# Designing a nanobody against a GNAT family acetyltransferase

The target, a GNAT family acetyltransferase from Cyanophyceae (possibly one domain of it): MQVTLASLEDLDEVSRLFDQYRVFYNQSSDLDAATKFLQERFQNQDSTVLIARDCDRVVGFTQLYPSFSSVSMKRVWILNDLFVDALYRKQGIAKLLMNAAEQSDLF

The starting nanobody, numbered sequentially rather than by an antibody scheme: EVQLVESGGGVVQPGGSLRLSCVASRITIRFRAMAWYRQTPGNQRDWLATINIPGNPNYADSVKGRFTVSRDNAKNTVYLQMNSLRPEDTALYYCRDLVDDYWGQGTLVTVSS

The two are predicted to dock like this:
Amino acid sequence: MQVTLASLEDLDEVSRLFDQYRVFYNQSSDLDAATKFLQERFQNQDSTVLIARDCDRVVGFTQLYPSFSSVSMKRVWILNDLFVDALYRKQGIAKLLMNAAEQSDLF
Amino acid sequence: EVQLVESGGGVVQPGGSLRLSCVASRITIRFRAMAWYRQTPGNQRDWLATINIPGNPNYADSVKGRFTVSRDNAKNTVYLQMNSLRPEDTALYYCRDLVDDYWGQGTLVTVSS
């Protein structure tokens, strides 16, 4: 089980999981819209996505959005999304993704 | 073992209010979207509200304007404030962790005169 930073090479795999995430939150499935949204985030570099892999399969992701703290006058990252594939839940993958985000100083 | 424990249910008259609590143990909810559902006998669990990681809520049309979901990450607790209760709100109410799909045992709400 390995956590890596997602890029455009991962777009299709992350998009399938992101569509499942949205359905899990009571939205209609729309893979084309999910893919377009994520492609824009990668191209504009206005999110950070970490992915968990089991061999070649993406099994979870977390997405952080950039923001700012006016009081500290610093960029901060907001953890907005955390999702684990239904077949991989309750196996510590959420914790693995969170630990990776924390070690990368994205919080 | 991970547990979600709902409380705050009871018997209330129509038009009344209740506040439900869901306390998590052996997981932290800080980075987890959480949701409330309810179930009447013989029916599937109905989604009511979700509160995402940043704290933004979303509601089913049937409860919008009457129910408010909130979270207190320091207390590892999610709340459902239920106002203007109606007899059709009588149900077993569950909280759910949307990341690993943990469920609570439910707390019963009865709305009757």
């Amino acid at each position: 089980m390995q956590v890596t930073l997602a890029s455009l090479e991962d777009l299709d795999e992350v998009s399938r999981l992101f569509d499942q995430y949205r359905v899990f939150y009571n939205q209609s499935s729309d893979l084309d819209a999910a893919t377009k949204f994520l492609q824009e985030r990668f191209q504009n570099q206005d999110s950070t996505v970490l992915i968990a892999r089991d061999c070649d399969r993406v099994v979870g992701f977390t997405q952080l959005y950039p923001s700012f703290s006016s009081v500290s006058m610093k960029r901060v990252w907001i953890l907005n999304d955390l999702f684990v594939d239904a077949l991989y839940r309750k196996q510590g993958i959420a914790k693995l993704l969170m630990n990776a985000a924390e070690q990368s100083d994205l919080f | 073992e991970v547990q979600l424990v709902e409380s705050g249910g009871g018997v209330v008259q129509p038009g009344g209010s209740l506040r439900l609590s869901c306390v998590a143990s052996r997981i932290t909810i800080r980075f987890r979207a959480m949701a409330w559902y309810r179930q009447t006998p013989g029916n599937q669990r109905d989604w009511l509200a979700t509160i995402n990681i940043p704290g933004n809520p979303n509601y089913a049309d049937s409860v919008k304007g009457r129910f408010t979901v909130s979270r207190d990450n320091a207390k590892n607790t999610v709340y459902l404030q239920m106002n203007s209760l109606r007899p059709e709100d009588t149900a077993l109410y569950y909280c759910r962790d949307l990341v690993d799909d943990y469920w609570g045992q439910g707390t019963l709400v009865t709305v009757s005169s």

Every structure and outcome below is a computed prediction, not a measurement.

## The three CDR loops

What does R32V/P54H do to the starting design? The mutant underperforms it in silico by a wide margin. Originally, binder R32 in CDR1 grazes target A94, while P54 in CDR2 rests against target N80. The mutant cannot be placed reliably on the target, so the loss cannot be traced to either substitution.

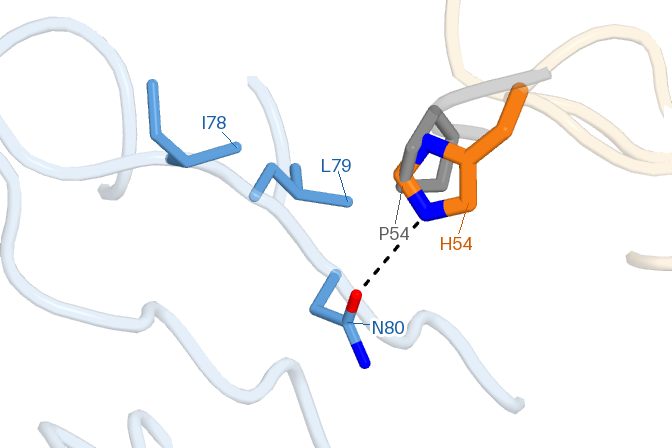
P54H near target I78, L79 and N80, with the old side chain in gray, the new one in orange and the target's residues in blue. Each close-up shows one of several predicted models, with close polar atoms joined by dashes; the description keeps to bonds found in a majority of the models.

How does F31H/D100E compare with the start? Predicted affinity decreases. Binder F31 lies against target L79, M98 and F107, but histidine keeps only M98. In CDR3, E100 preserves the aspartate's contact and backbone hydrogen bond with target K90 and also reaches target A94. The more polar ring at 31 may suit its hydrophobic surroundings less well, though the substitutions are not tested separately.

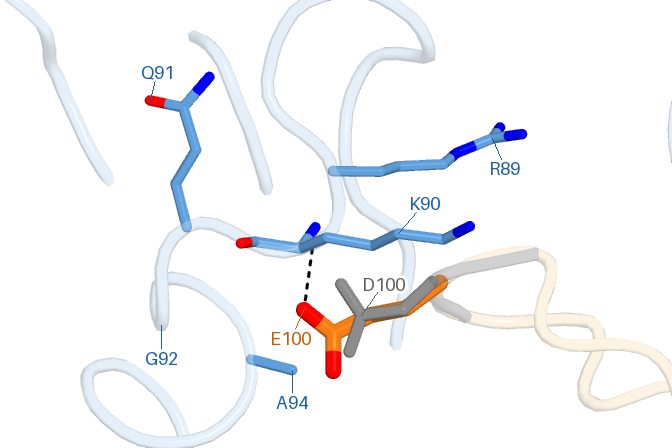
D100E beside target R89, K90 and A94.

What happens with L98I/Y102Q in CDR3? The pair is computed to be strongly unfavorable. Binder L98 normally meets the aromatic rings of target F24 and Y25, and Y102 lies against target K90. Isoleucine branches closer to the backbone and glutamine has no ring, but without a dependable pose neither explanation can be checked. The start remains the running best.

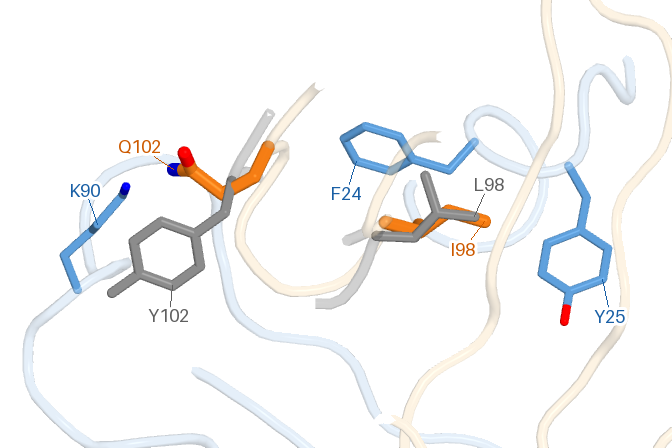
L98I/Y102Q with target F24, Y25 and K90.

## Around target F24, Y25 and K90

What is the effect of T50Y in CDR2? Predicted affinity increases, and this mutant becomes the running best. Both threonine and tyrosine at binder position 50 touch Y25, on a target helix. Since the partner is unchanged, the likely gain is in fit: a broad aromatic ring can cover more of another ring than a short threonine can.

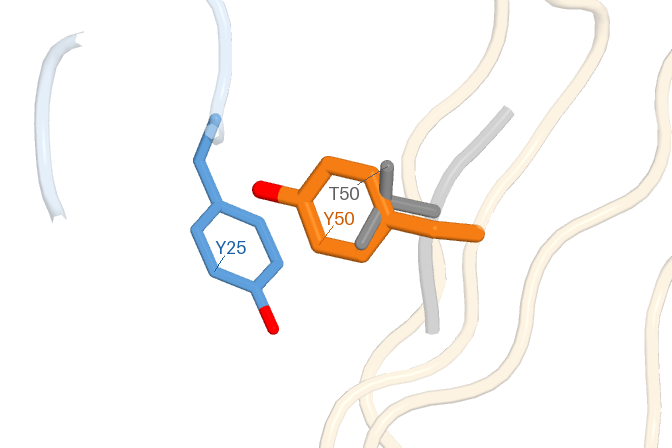
T50Y next to target Y25.

With Y50 in place, how does R96W/D100N fare? It underperforms the running best heavily in silico. Binder R96 only brushes target F24, whereas D100 hydrogen-bonds to the backbone of target K90. The mutant removes two charges from CDR3 and adds a bulky ring. No trustworthy pose emerges to show which change matters.

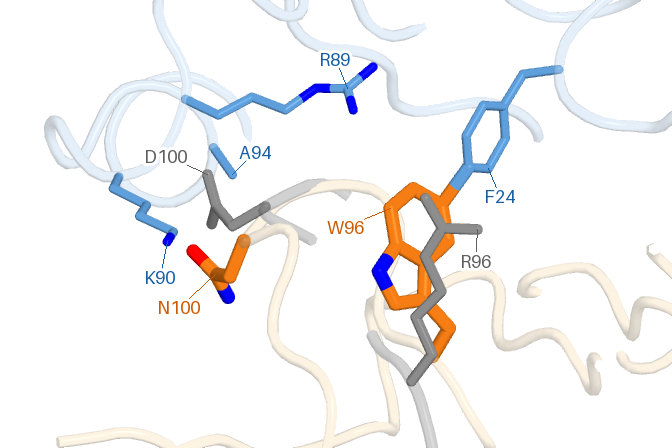
R96W/D100N with target F24, R89, K90 and A94.

What about V99D/Y102F? Predicted affinity decreases sharply, and the binding arrangement becomes uncertain. In the running best, binder V99 sits against target L82 and Y102 against target K90. Putting a charge beside a leucine is plausibly costly, but the tyrosine loses its hydroxyl in the same mutant and may contribute.

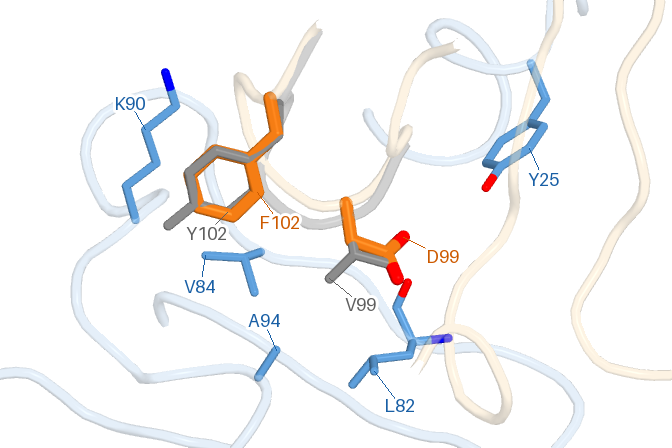
V99D/Y102F laid onto the earlier design's pose, with target Y25, L82, V84, K90 and A94.

What does L98G do on its own? It is computed to be unfavorable. The binder's leucine contacts with target F24 and Y25 give way to a backbone hydrogen bond to Y25. Elsewhere, binder W47, I53 and V99 pick up target N26, N80 and V84, respectively. These additions apparently cannot replace a hydrophobic side chain against the two rings, and glycine may also loosen the loop.

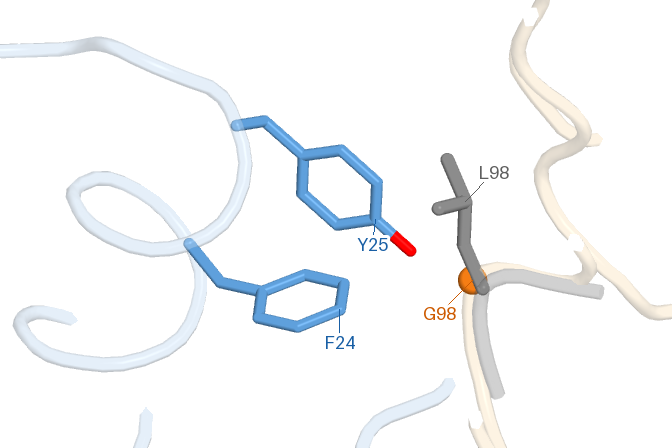
L98G beside target F24 and Y25.

How does the neighboring pair L98S/V99M perform? The mutant falls far below the running best in silico. Binder S98 keeps target F24 but loses Y25. M99 retains target L82, extends to V84, R89 and A94, and forms a backbone hydrogen bond with R89, while binder W47 gains target N26. However, binder D100 loses both its contact and its hydrogen bond with target K90. The interactions with Y25 and K90 may be worth more than the new ones.

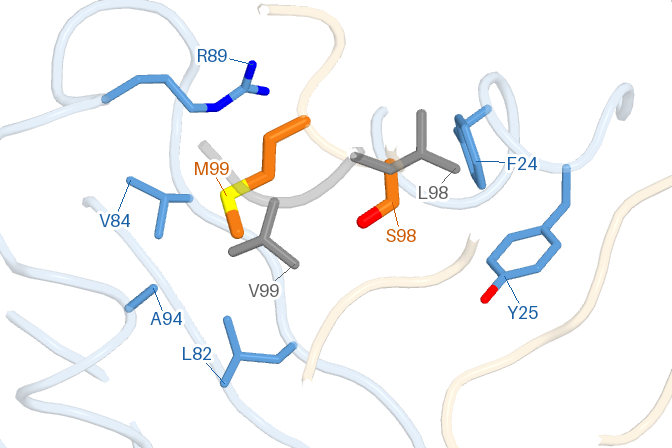
L98S/V99M among target F24, Y25, L82, V84, R89 and A94.

## CDR2 and CDR3 along the target's strand and helix

What follows from I53V/D100S? A large decrease in predicted affinity. Binder I53 spans L79, D81 and L82 on a target strand, and D100 holds the backbone of target K90. Both replacements are shorter and might fall short of these partners, but the mutant's placement is too uncertain to tell.

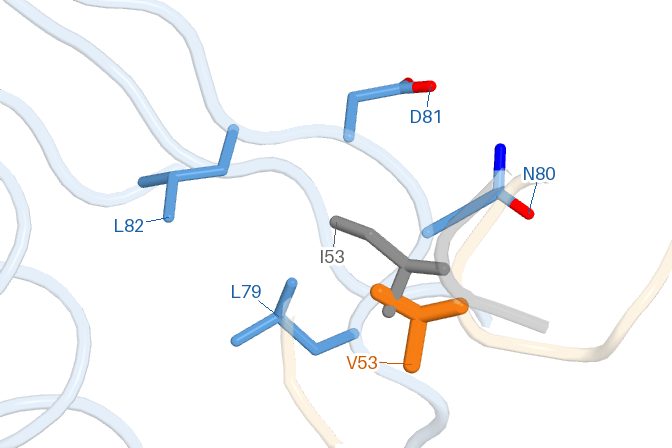
I53V beside target L79, N80, D81 and L82.

How does Y50I/R96P compare? It is computed to be highly unfavorable. Binder I50 still touches target Y25, but without an aromatic ring. P96 gives up the arginine's light contact with target F24, and binder L98 loses Y25. Binder W47 gains target N26, and V99 gains a backbone hydrogen bond to target R89. Poorer coverage of Y25 could explain the result, as could proline reshaping CDR3.

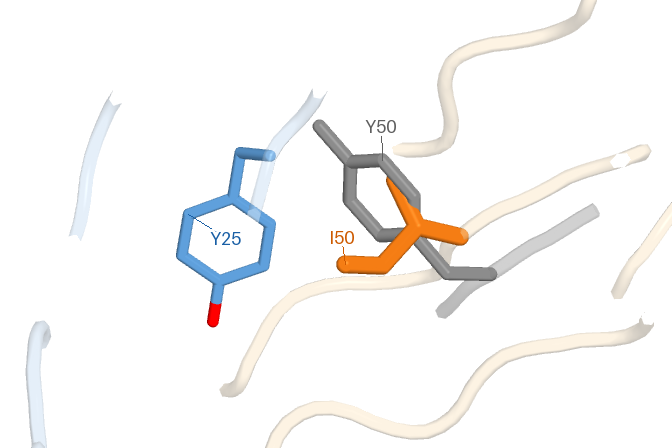
Y50I next to target Y25.

What does P54A alone change? Predicted affinity decreases. The binder's proline rests on target N80, whereas alanine finds no lasting partner, and neighboring I53 loses target L82. This suggests that proline both supplies a contact and holds CDR2 in a useful shape. The T50Y mutant is still the running best.

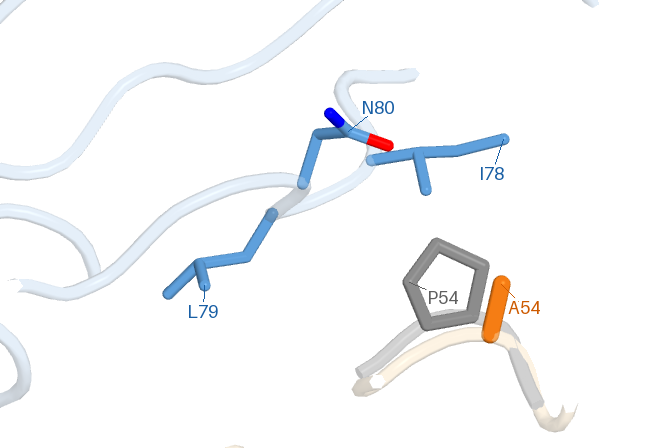
P54A near target I78, L79 and N80.

What is the result of N56R/L98M? This mutant outperforms the running best in silico and takes its place. Binder position 56 in CDR2 has no persistent target contact before or after. Methionine at binder position 98 keeps both target F24 and Y25, although binder I53 loses target L82. A flexible, sulfur-containing chain may fit the rings better, but the contacts do not explain the gain, and R56 could contribute indirectly.

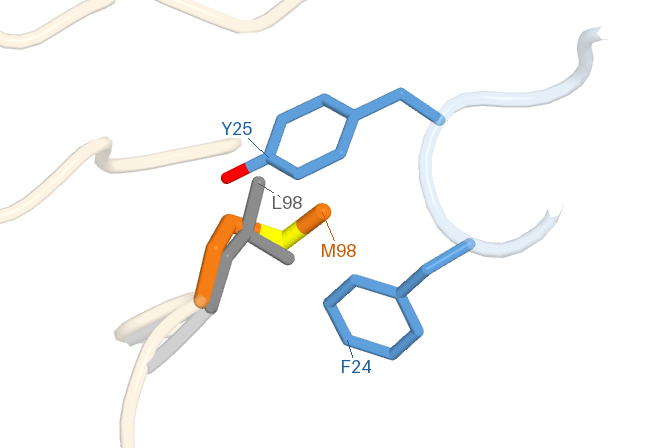
L98M beside target F24 and Y25.

## Positions across the binding face

Building on Y50, R56 and M98, how does F31S/Y102S fare? Predicted affinity decreases steeply. Binder F31 covers target L79, M98 and F107, and Y102 meets target K90. Neither serine keeps a stable contact, and the nanobody adopts a different pose. The two rings may help orient it, though their separate roles are unresolved.

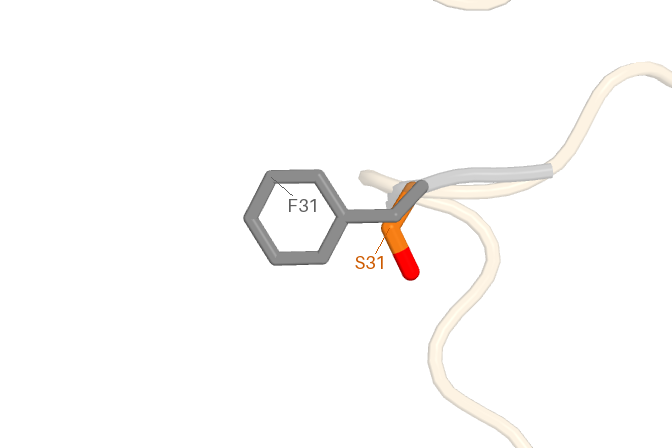
F31S with the old binder laid onto the new pose, where no target residue is close enough to be drawn.

What does Y50L/R96W do? The combination is computed to be very unfavorable and yields no reliable pose. In the running best, binder Y50 meets target Y25, while R96 touches target F24 and lies near the similarly positive target R89. Tryptophan would remove that possible repulsion, but any benefit may be outweighed by its bulk or by the loss of the ring at 50.

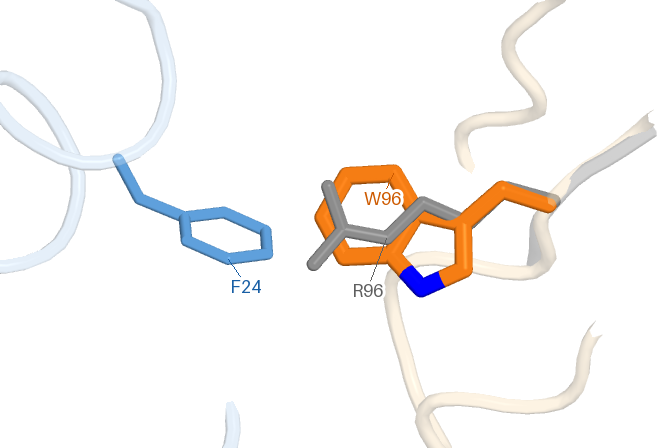
R96W laid onto the earlier design's pose, beside target F24.

And P54K/Y102L? The mutant underperforms badly in silico. It replaces the binder's rigid proline at target N80 with a long, charged chain, and its tyrosine at target K90 with an aliphatic one. Losing the proline is consistent with the cost of P54A, but no convincing pose is available to apportion this larger drop.

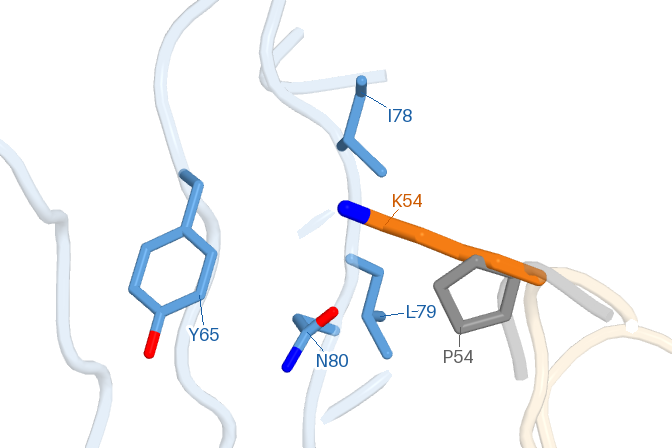
P54K laid onto the earlier design's pose, with target Y65, I78, L79 and N80.

How does T28D/A33V in CDR1 perform? Predicted affinity increases, and both substitutions join the running best. Binder position 28 has no lasting contact either way, while V33 meets target Y25, as alanine did. Binder I53 regains target L82 but loses D81, binder F31 loses target L79, and binder D101 gains a backbone hydrogen bond with target K90. Valine may fill the space beside Y25 more fully, though nothing separates its effect from that of D28.

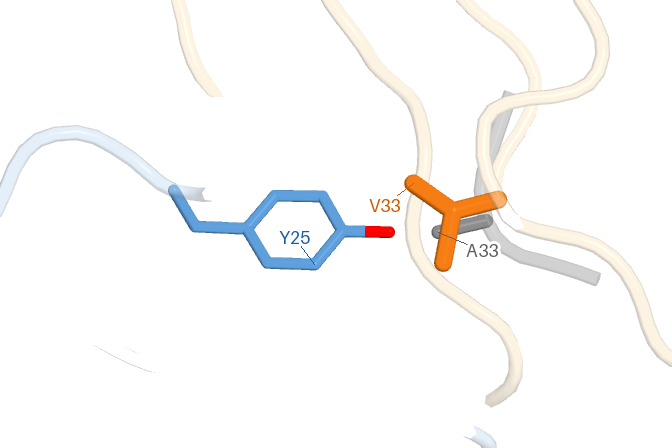
A33V next to target Y25.

What happens with P54N/Y102I? The pair is computed to be markedly unfavorable, so the running best stands. Binder P54 at target N80 and Y102 at target K90 are both replaced, and the mutant has no dependable pose. Asparagine lacks proline's backbone constraint and isoleucine lacks tyrosine's flat face, either of which might matter.

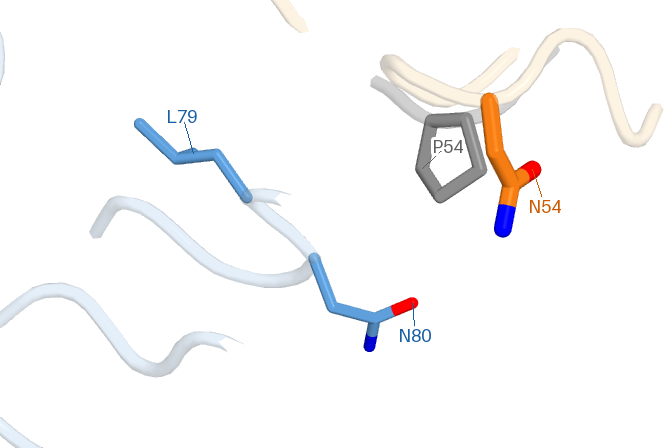
P54N laid onto the earlier design's pose, near target L79 and N80.

## What the target wants from a binder

The best design overall carries T28D/A33V/T50Y/N56R/L98M. It far outperforms the start in silico, and its interface is predicted with confidence.

Its sequence: EVQLVESGGGVVQPGGSLRLSCVASRIDIRFRVMAWYRQTPGNQRDWLAYINIPGRPNYADSVKGRFTVSRDNAKNTVYLQMNSLRPEDTALYYCRDMVDDYWGQGTLVTVSS

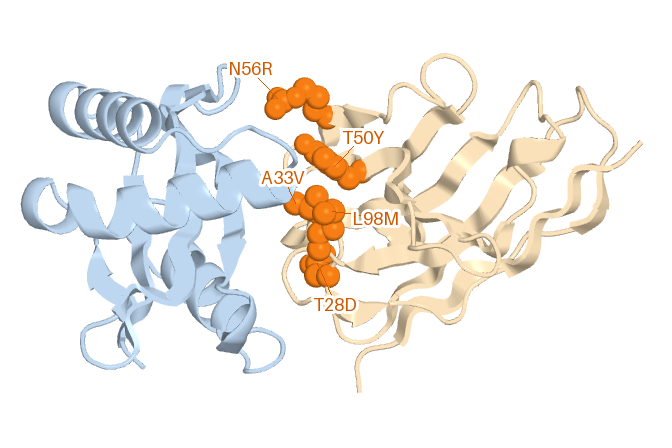
The whole final complex, with the target in pale blue, the binder in pale orange and the side chains that differ from the start as orange spheres.

The predictions favor hydrophobic coverage of target F24 and Y25. Binder V33, Y50 and M98 gather around Y25, with M98 also reaching F24. Tyrosine at 50 is the only gain isolated by a single substitution. At 98, leucine or methionine serves, while glycine is unfavorable.

Along the target strand, the predictions favor nonpolar binder residues: I53 against L79 and L82, V99 against L82, and the rigid P54 against N80. Nearby, the binder's aromatic F31 covers target M98.

At the target's R89 and K90 loop, the favored design offers acidic side chains and a ring. Binder D100 hydrogen-bonds to the K90 backbone, D101 adds a backbone hydrogen bond with K90 and a salt bridge to R89, and Y102 lies against K90.

The predictions argue against removing the side chain at binder position 98 or the proline at 54. More tentatively, they disfavor polar residues at 31, a charge at 99, shorter or neutral residues at 100, and replacing Y50, Y102 or R96, despite the last one's proximity to target R89. Those changes appear only in paired substitutions, so their individual costs remain unknown.